# Mutating a nanobody against an actinomycete DUF402 protein

The target is a DUF402 domain-containing protein from Actinomycetes, possibly a single domain of it: MTRWFRTYWDEEDIWFYFEVDADGWVNRQVELRGPDGIPIVAASLTEWQQAQAAGRLSQYEATYGLTAESPVQEWDGYEPHALTAAEFEDVWNRARRHLRSNH

The starting binder is a 124-residue nanobody: QVQLQESGGGLVQAGDSLRLSCAASGRTYSILVYGWFRQAPGKEREFVAGIILLGGRTHYADFVKGRFTISRDNVKNTVYLQMNSLKPEDTAVYYCAAKRSFLGTSSEELYDYWGQGTQVTVSS

Computed backbone of the complex, before any changes:
């Protein structure tokens, strides 16, 4: 079952938001930096794979970033905070609008 | 098991640039963070730069921000440290390190795997 959570990285003041499939892989990822929560990443694994197949990976990553490179069960040393699907979708939509407008 | 091997160290003049490489091999899919540390003679080892694999976010020690850049080539499974505007005080053995834990990028005690080190010497 798909699940959503966020975790905070205090060293760079970044909130990571993750959509995770049943196998533990990140399907979508948002990163917000600073007290104003400025989006810096809003990437989809599906879109990343499509960009790679189309030879446009550098452009995709420059605009939207990337998703995590390993499944969540391999991760350690973090504090997850559960989200609803709706909470994640609101953050995703805001971040995608921001990144599209600024590229 | 993860093995890390640094390369690219050497003797350079102040103001020069140098790029260090760290080749990772073994069970690397479980690594979340790669870091660079350095140790000058008679000093404690100190954090230089780190990269987390949750989107390639980076963190730098205050003394090197703006002069050094950490990056990664995930195809070659290699981490780089580009060092520009080198100063004599950058003279040290530079170590590549890796860990599974997300937080504590600058906390050397949390790193599970270490390379042998590569010497960087910057002359006046």
């Amino acid at each position: 079952m798909t699940r959503w959570f966020r975790t905070y990285w205090d060293e760079e003041d970044i909130w990571f938001y993750f959509e995770v499939d049943a196998d533990g892989w990140v399907n979508r990822q948002v990163e917000l930096r600073g007290p104003d929560g400025i989006p810096i990443v809003a990437a989809s694994l599906t879109e990343w794979q499509q960009a790679q197949a189309a030879g446009r990976l550098s452009q995709y990553e420059a605009t939207y970033g990337l998703t995590a490179e390993s499944p969540v069960q391999e991760w350690d040393g973090y504090e997850p905070h559960a989200l609803t699907a709706a909470e994640f979708e609101d953050v995703w939509n805001r971040a995608r609008r921001h990144l599209r407008s600024n590229h | 098991q993860v093995q890390l091997q640094e390369s690219g160290g050497g003797l350079v003049q102040a103001g020069d640039s140098l790029r260090l490489s760290c080749a990772a091999s073994g069970r690397t899919y479980s690594i979340l963070v790669y870091g660079w540390f350095r140790q000058a003679p008679g000093k404690e080892r100190e954090f230089v730069a780190g990269i987390i694999l949750l989107g390639g976010r980076t963190h730098y020690a205050d003394f090197v921000k703006g002069r050094f850049t950490i990056s990664r080539d995930n195809v070659k499974n290699t981490v780089y440290l580009q060092m520009n505007s080198l100063k004599p005080e950058d003279t040290a053995v530079y170590y590549c390190a890796a860990k599974r834990s997300f937080l504590g990028t600058s906390s050397e005690e949390l790193y599970d795997y270490w390379g042998q080190g590569t010497q960087v010497t910057v002359s006046s």

The target site combines aromatics (Trp9, Phe16, Trp75, Tyr78) with acidic residues (Glu11, Glu12, Glu31, Glu69, Asp76). The nanobody meets it mainly through CDR2 and CDR3. Numbering is sequential along each chain, with no antibody scheme.

Every structure and outcome here is computed, and none is measured in an assay. Each mutant is built on, and compared with, the best design so far, called the incumbent.

## 1. T58Y+G104R

For this binder, T58Y+G104R is predicted to hinder binding. Both positions, in CDR2 and CDR3 respectively, only graze the target before and after. Elsewhere, binder Leu103 loses its backbone hydrogen bond to target Gly77, which may outweigh a new bond from binder Asn74 to target Glu69.

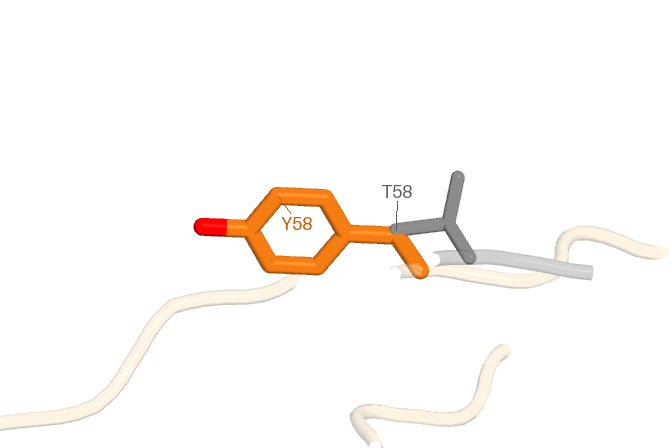
T58Y, with no target residue near enough to draw; in close-ups, old side chains are gray, new ones orange and target residues blue. Each close-up shows one of several predicted models, with close polar atoms joined by dashes; some don't hold up in repeat predictions, and the text doesn't count them.

## 2. G55L+R57K

In silico, G55L+R57K improves on the incumbent's affinity. In CDR2, Gly55 hardly reaches the target, whereas Leu55 packs against its Phe16, Phe18 and Ala68. Lys57 gives up some of the arginine's packing but keeps the salt bridge to target Glu31, and binder Leu54 gains a backbone hydrogen bond to target Glu69.

Covering a hydrophobic patch while keeping the charge pair plausibly explains the gain. Both mutations carry forward.

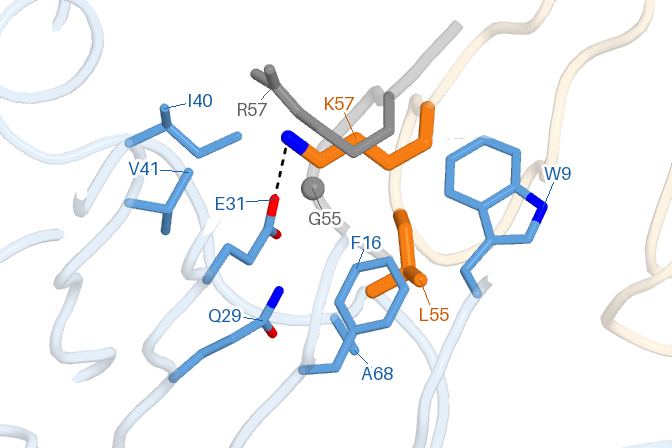
G55L and R57K near target Trp9, Phe16, Glu31 and Ala68.

## 3. I52L+F102Y

When I52L+F102Y is applied, predicted binding weakens sharply. The mutant has no reliable docked position. In the incumbent, CDR2's Ile52 rests on target Trp9 and CDR3's Phe102 on target Tyr78. Shifted branching or an added hydroxyl could spoil those fits, but the two effects can't be separated.

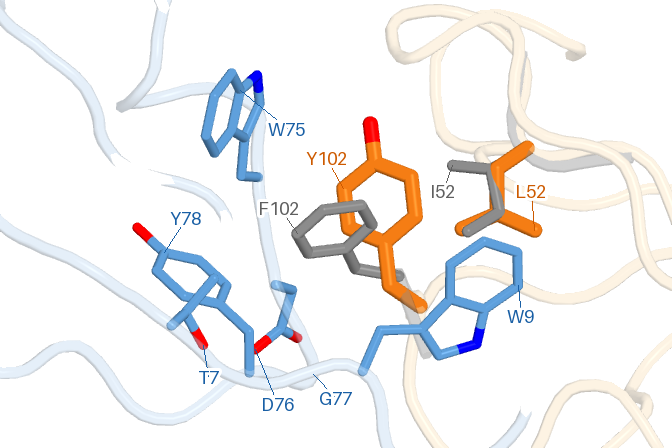
I52L and F102Y laid onto the incumbent's pose, near target Trp9, Trp75 and Tyr78.

## 4. L54R+S107P

After L54R+S107P, the binder is expected to bind much more loosely. Arg54 keeps the backbone bond to target Glu69 but packs on Ser70 instead of Trp75. CDR3 position 107 only brushes target Glu11 either way. Losing the leucine's contact with the tryptophan may be costly, though proline could also constrain the loop.

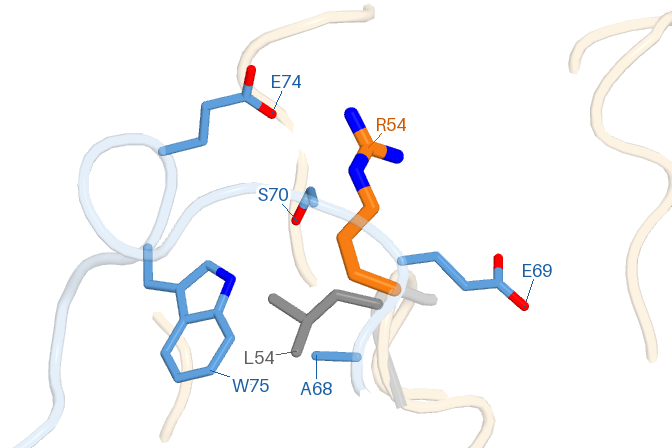
L54R near target Glu69, Ser70 and Trp75.

## 5. G104Y

Here is the call for G104Y: predicted binding is far down. Binder Gly104 barely meets target Glu11, yet tyrosine here leaves the complex without a trustworthy pose. This lone mutation suggests that the loop accommodates a bulky ring poorly at this spot.

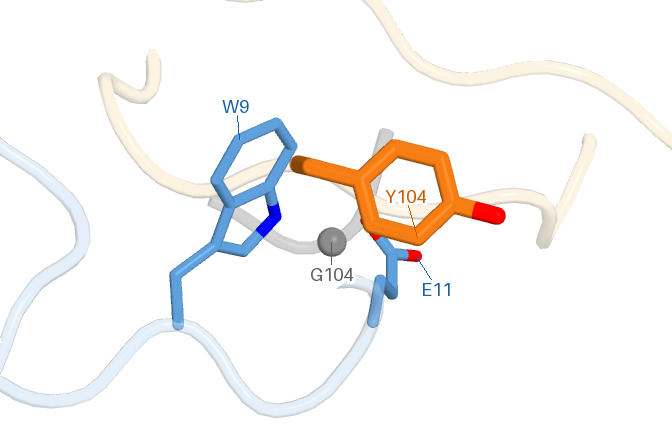
G104Y laid onto the incumbent's pose, beside target Trp9 and Glu11.

## 6. L54I+S101T

The model estimates that L54I+S101T boosts binding. Ile54 retains both the packing on target Trp75 and the backbone bond to Glu69. In CDR3, Thr101 settles against target Asp76 and Gly77, which serine only skimmed. Its extra methyl may snug up the fit, although neither mutation is tested alone. Both are kept.

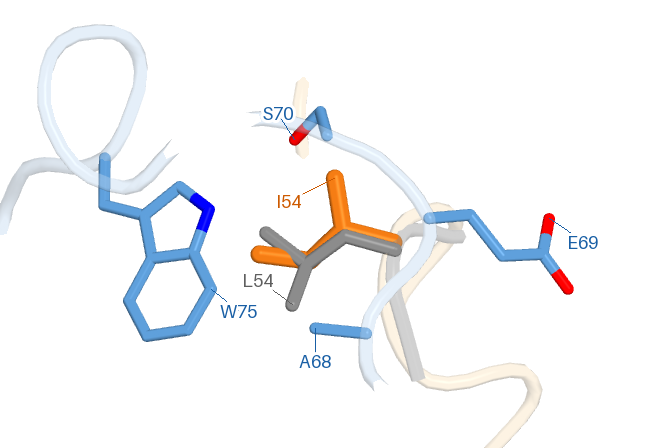
L54I near target Glu69, Ser70 and Trp75.

## 7. L53F+G104S

For this binder, L53F+G104S is predicted to help binding. CDR2's Phe53 makes no consistent target contact, and Ser104 only grazes target Glu11. Binder Asn74 gains a hydrogen bond to target Glu69, but some packing and the backbone bond from binder Leu103 to target Gly77 disappear. The contacts don't explain the gain. This mutant becomes the incumbent.

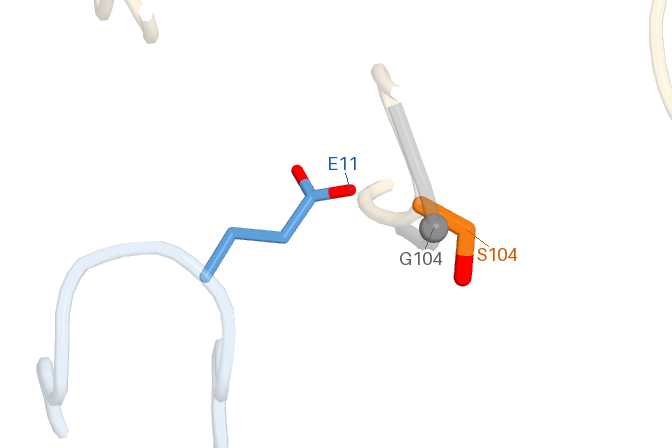
G104S beside target Glu11.

## 8. L103R

In silico, L103R's affinity falls far below the incumbent's. Binder Leu103 packs on target Trp9 and Phe16 and makes a backbone hydrogen bond to Trp9. Arginine loses all this, and neighboring Phe102 comes off target Trp75. Despite the site's many acids, this aromatic patch appears to need a nonpolar partner.

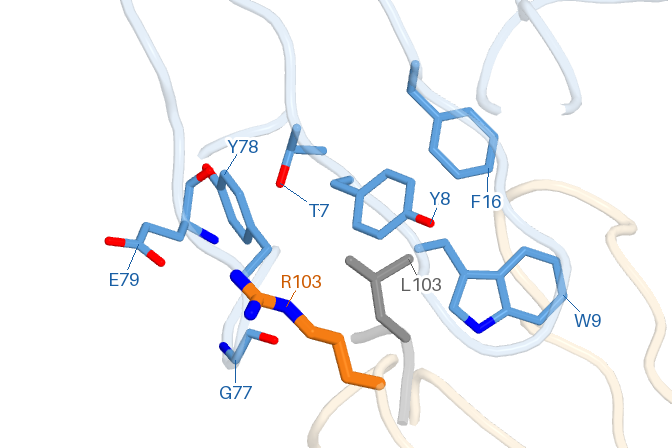
L103R near target Trp9, Phe16, Tyr78 and Glu79.

## 9. L32R+L103N

With L32R+L103N applied, modelled binding weakens greatly. In CDR1, Arg32 trades the leucine's packing on target Trp75 for a salt bridge and hydrogen bond with Glu74. Asn103 bonds to the backbone of target Gly77 but leaves Trp9 and Phe16. The new polar contacts apparently can't repay the lost hydrophobic packing.

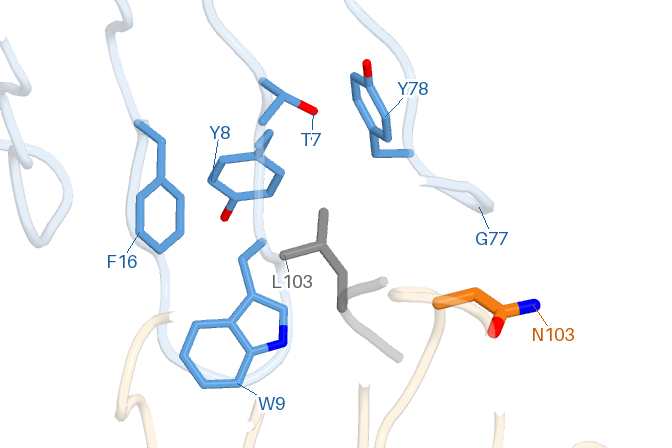
L103N near target Trp9, Phe16 and Gly77.

## 10. S104V+S106Q

After S104V+S106Q, the binder is predicted to bind far more loosely. No dependable pose emerges. In the incumbent, CDR3's Ser106 holds target Glu11 through backbone and side-chain hydrogen bonds. A longer glutamine might disturb that geometry, or branched Val104 might crowd the loop.

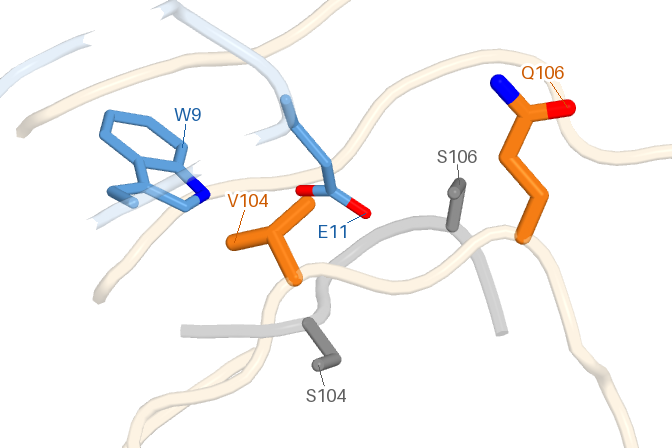
S104V and S106Q laid onto the incumbent's pose, near target Trp9 and Glu11.

## 11. F102S+T105S

The call for F102S+T105S is that computed binding is steeply down. Again the docking is uncertain. Serine at 102 removes the ring that lies on target Trp75 and Tyr78, while serine at 105 keeps a hydroxyl that could still reach target Glu11. The lost ring is therefore the likelier cause, though it isn't isolated.

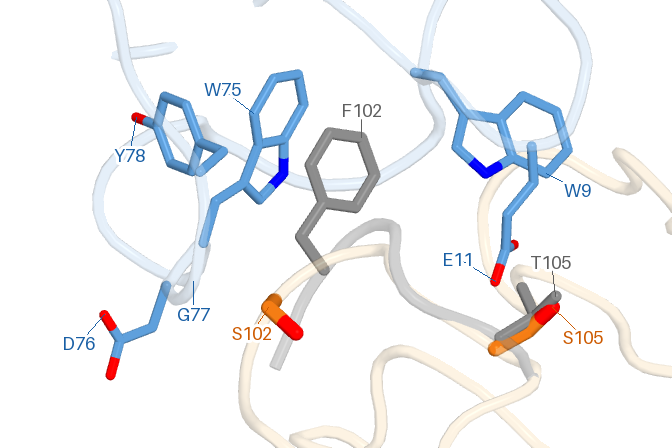
F102S and T105S laid onto the incumbent's pose, near target Glu11, Trp75 and Tyr78.

## 12. L103D+S104E

The model estimates that L103D+S104E diminishes binding. Asp103 contacts target Gly77 but abandons Trp9 and Phe16, and Glu104 sits near the like charge of target Asp10. Lost packing and repulsion probably both contribute.

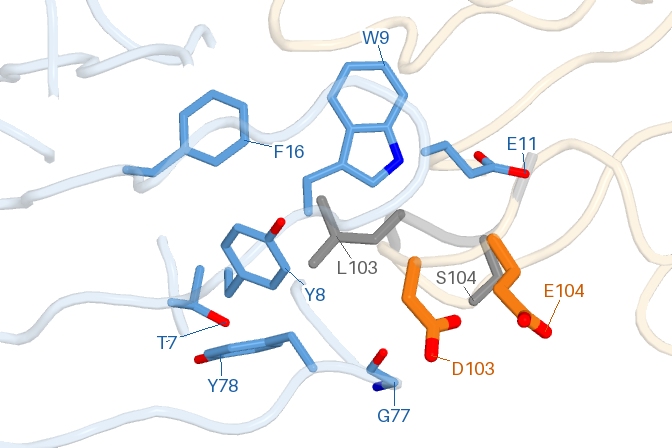
L103D and S104E near target Trp9, Glu11, Phe16 and Gly77.

## 13. I54E+S106R

For this binder, I54E+S106R is predicted to hinder binding. Arg106 forms a salt bridge with target Glu11 and keeps its backbone bond there. Glu54, however, loses both the packing on target Trp75 and the backbone bond to Glu69. As with Arg54, a charged residue leaves the tryptophan, suggesting this position suits a hydrophobic one.

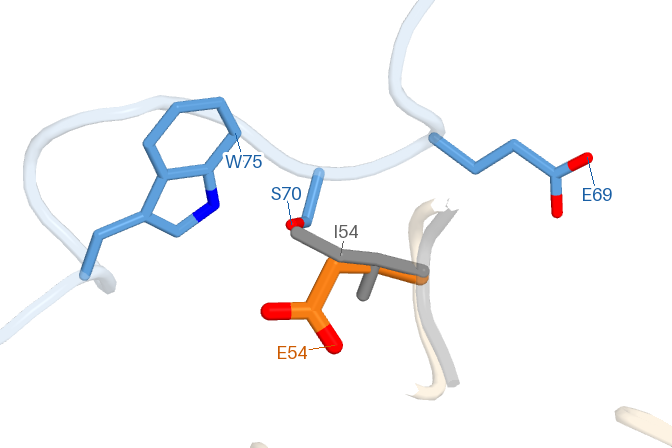
I54E near target Glu69, Ser70 and Trp75.

## 14. F102I

In silico, F102I improves affinity over the incumbent. Ile102 preserves the packing on target Trp75 and Tyr78 and the backbone bond to Asp76. Binder Leu55 regains target Phe18, while binder Arg72 and Asn74 release target Glu69.

Position 102 evidently needs no aromatic ring, and a compact hydrophobe may let the loops seat better. F102I carries forward.

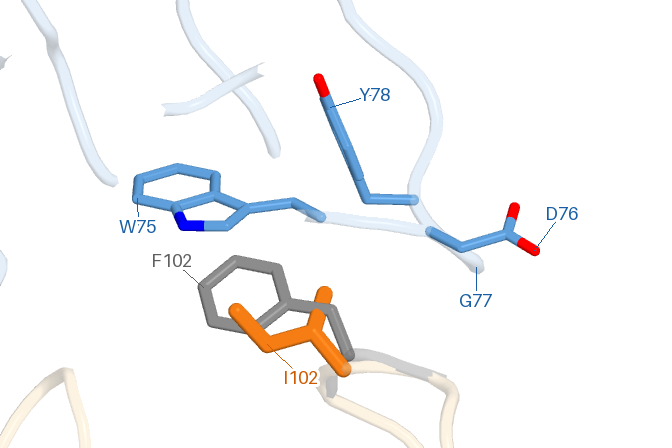
F102I beside target Trp75, Asp76, Gly77 and Tyr78.

## 15. L103R+S104G

When L103R+S104G is applied, predicted binding weakens severely. Leu103, now packed on target Trp9 and Tyr78, gives way to an arginine that only skims the surface. Position 104 stays marginal. Since L103R alone had a similar effect earlier, it is the probable cause.

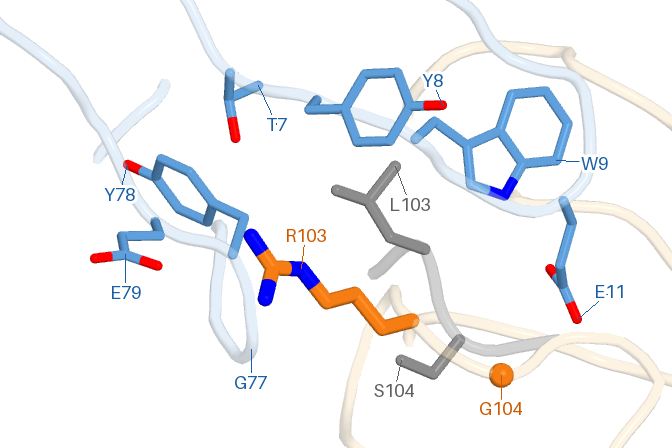
L103R and S104G near target Trp9, Glu11 and Tyr78.

## 16. T58G

After T58G, the binder is expected to bind more loosely. Position 58 scarcely touches the target either way, but binder Leu55 slips off target Phe18 and binder Lys57 off Phe16. Glycine's flexibility may unsettle CDR2, a cost that restored bonds to target Glu69 don't seem to offset.

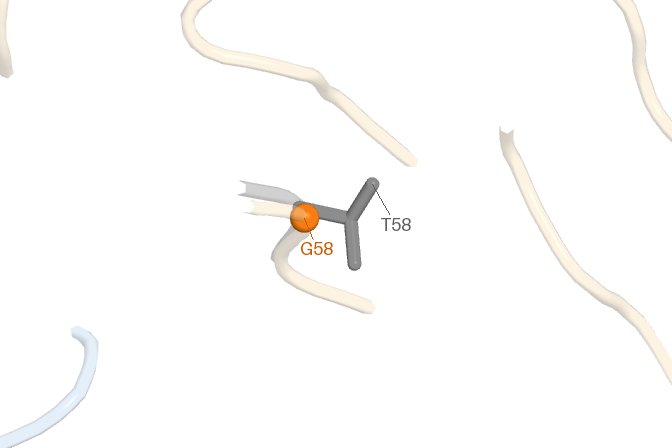
T58G, with no target residue near enough to draw.

## What this target wants

The best design is mutant 14, carrying L53F+L54I+G55L+R57K+S101T+F102I+G104S: QVQLQESGGGLVQAGDSLRLSCAASGRTYSILVYGWFRQAPGKEREFVAGIIFILGKTHYADFVKGRFTISRDNVKNTVYLQMNSLKPEDTAVYYCAAKRTILSTSSEELYDYWGQGTQVTVSS

Its interface is confidently modelled, and its predicted binding is far better than the starting nanobody's.

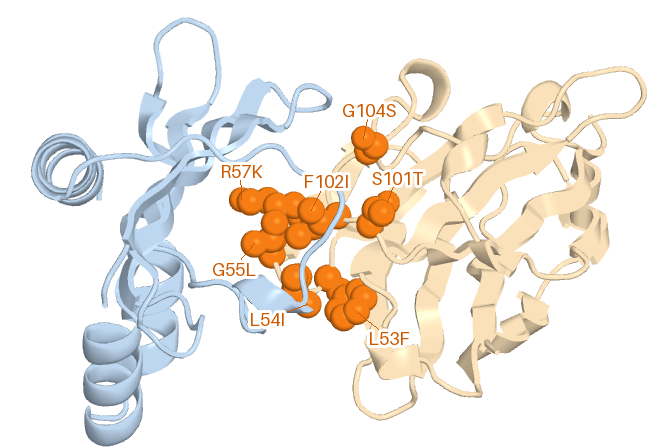
The final complex, with the target pale blue, the binder pale orange and side chains that differ from the start as orange spheres.

The predictions favor aliphatic side chains against the target's aromatics. Binder Leu32, Ile54 and Ile102 cover Trp75, Ile52 and Leu103 meet Trp9, and Leu55 lies on Phe16 and Phe18. Ile102 and Leu103 also share Tyr78.

Around that core, the favored design pairs binder Lys57 with target Glu31, His59 with Glu12, and the hydroxyls of Thr105 and Ser106 with Glu11. Thr101 rests on target Asp76 and Gly77, while the backbones of binder residues 54 and 102 bond to target Glu69 and Asp76, respectively.

The predictions favor keeping position 104 small and retaining Thr58, although both barely contact the target. They argue against charged or polar replacements at 54 and 103, and against giving up aromatic packing for a new salt bridge.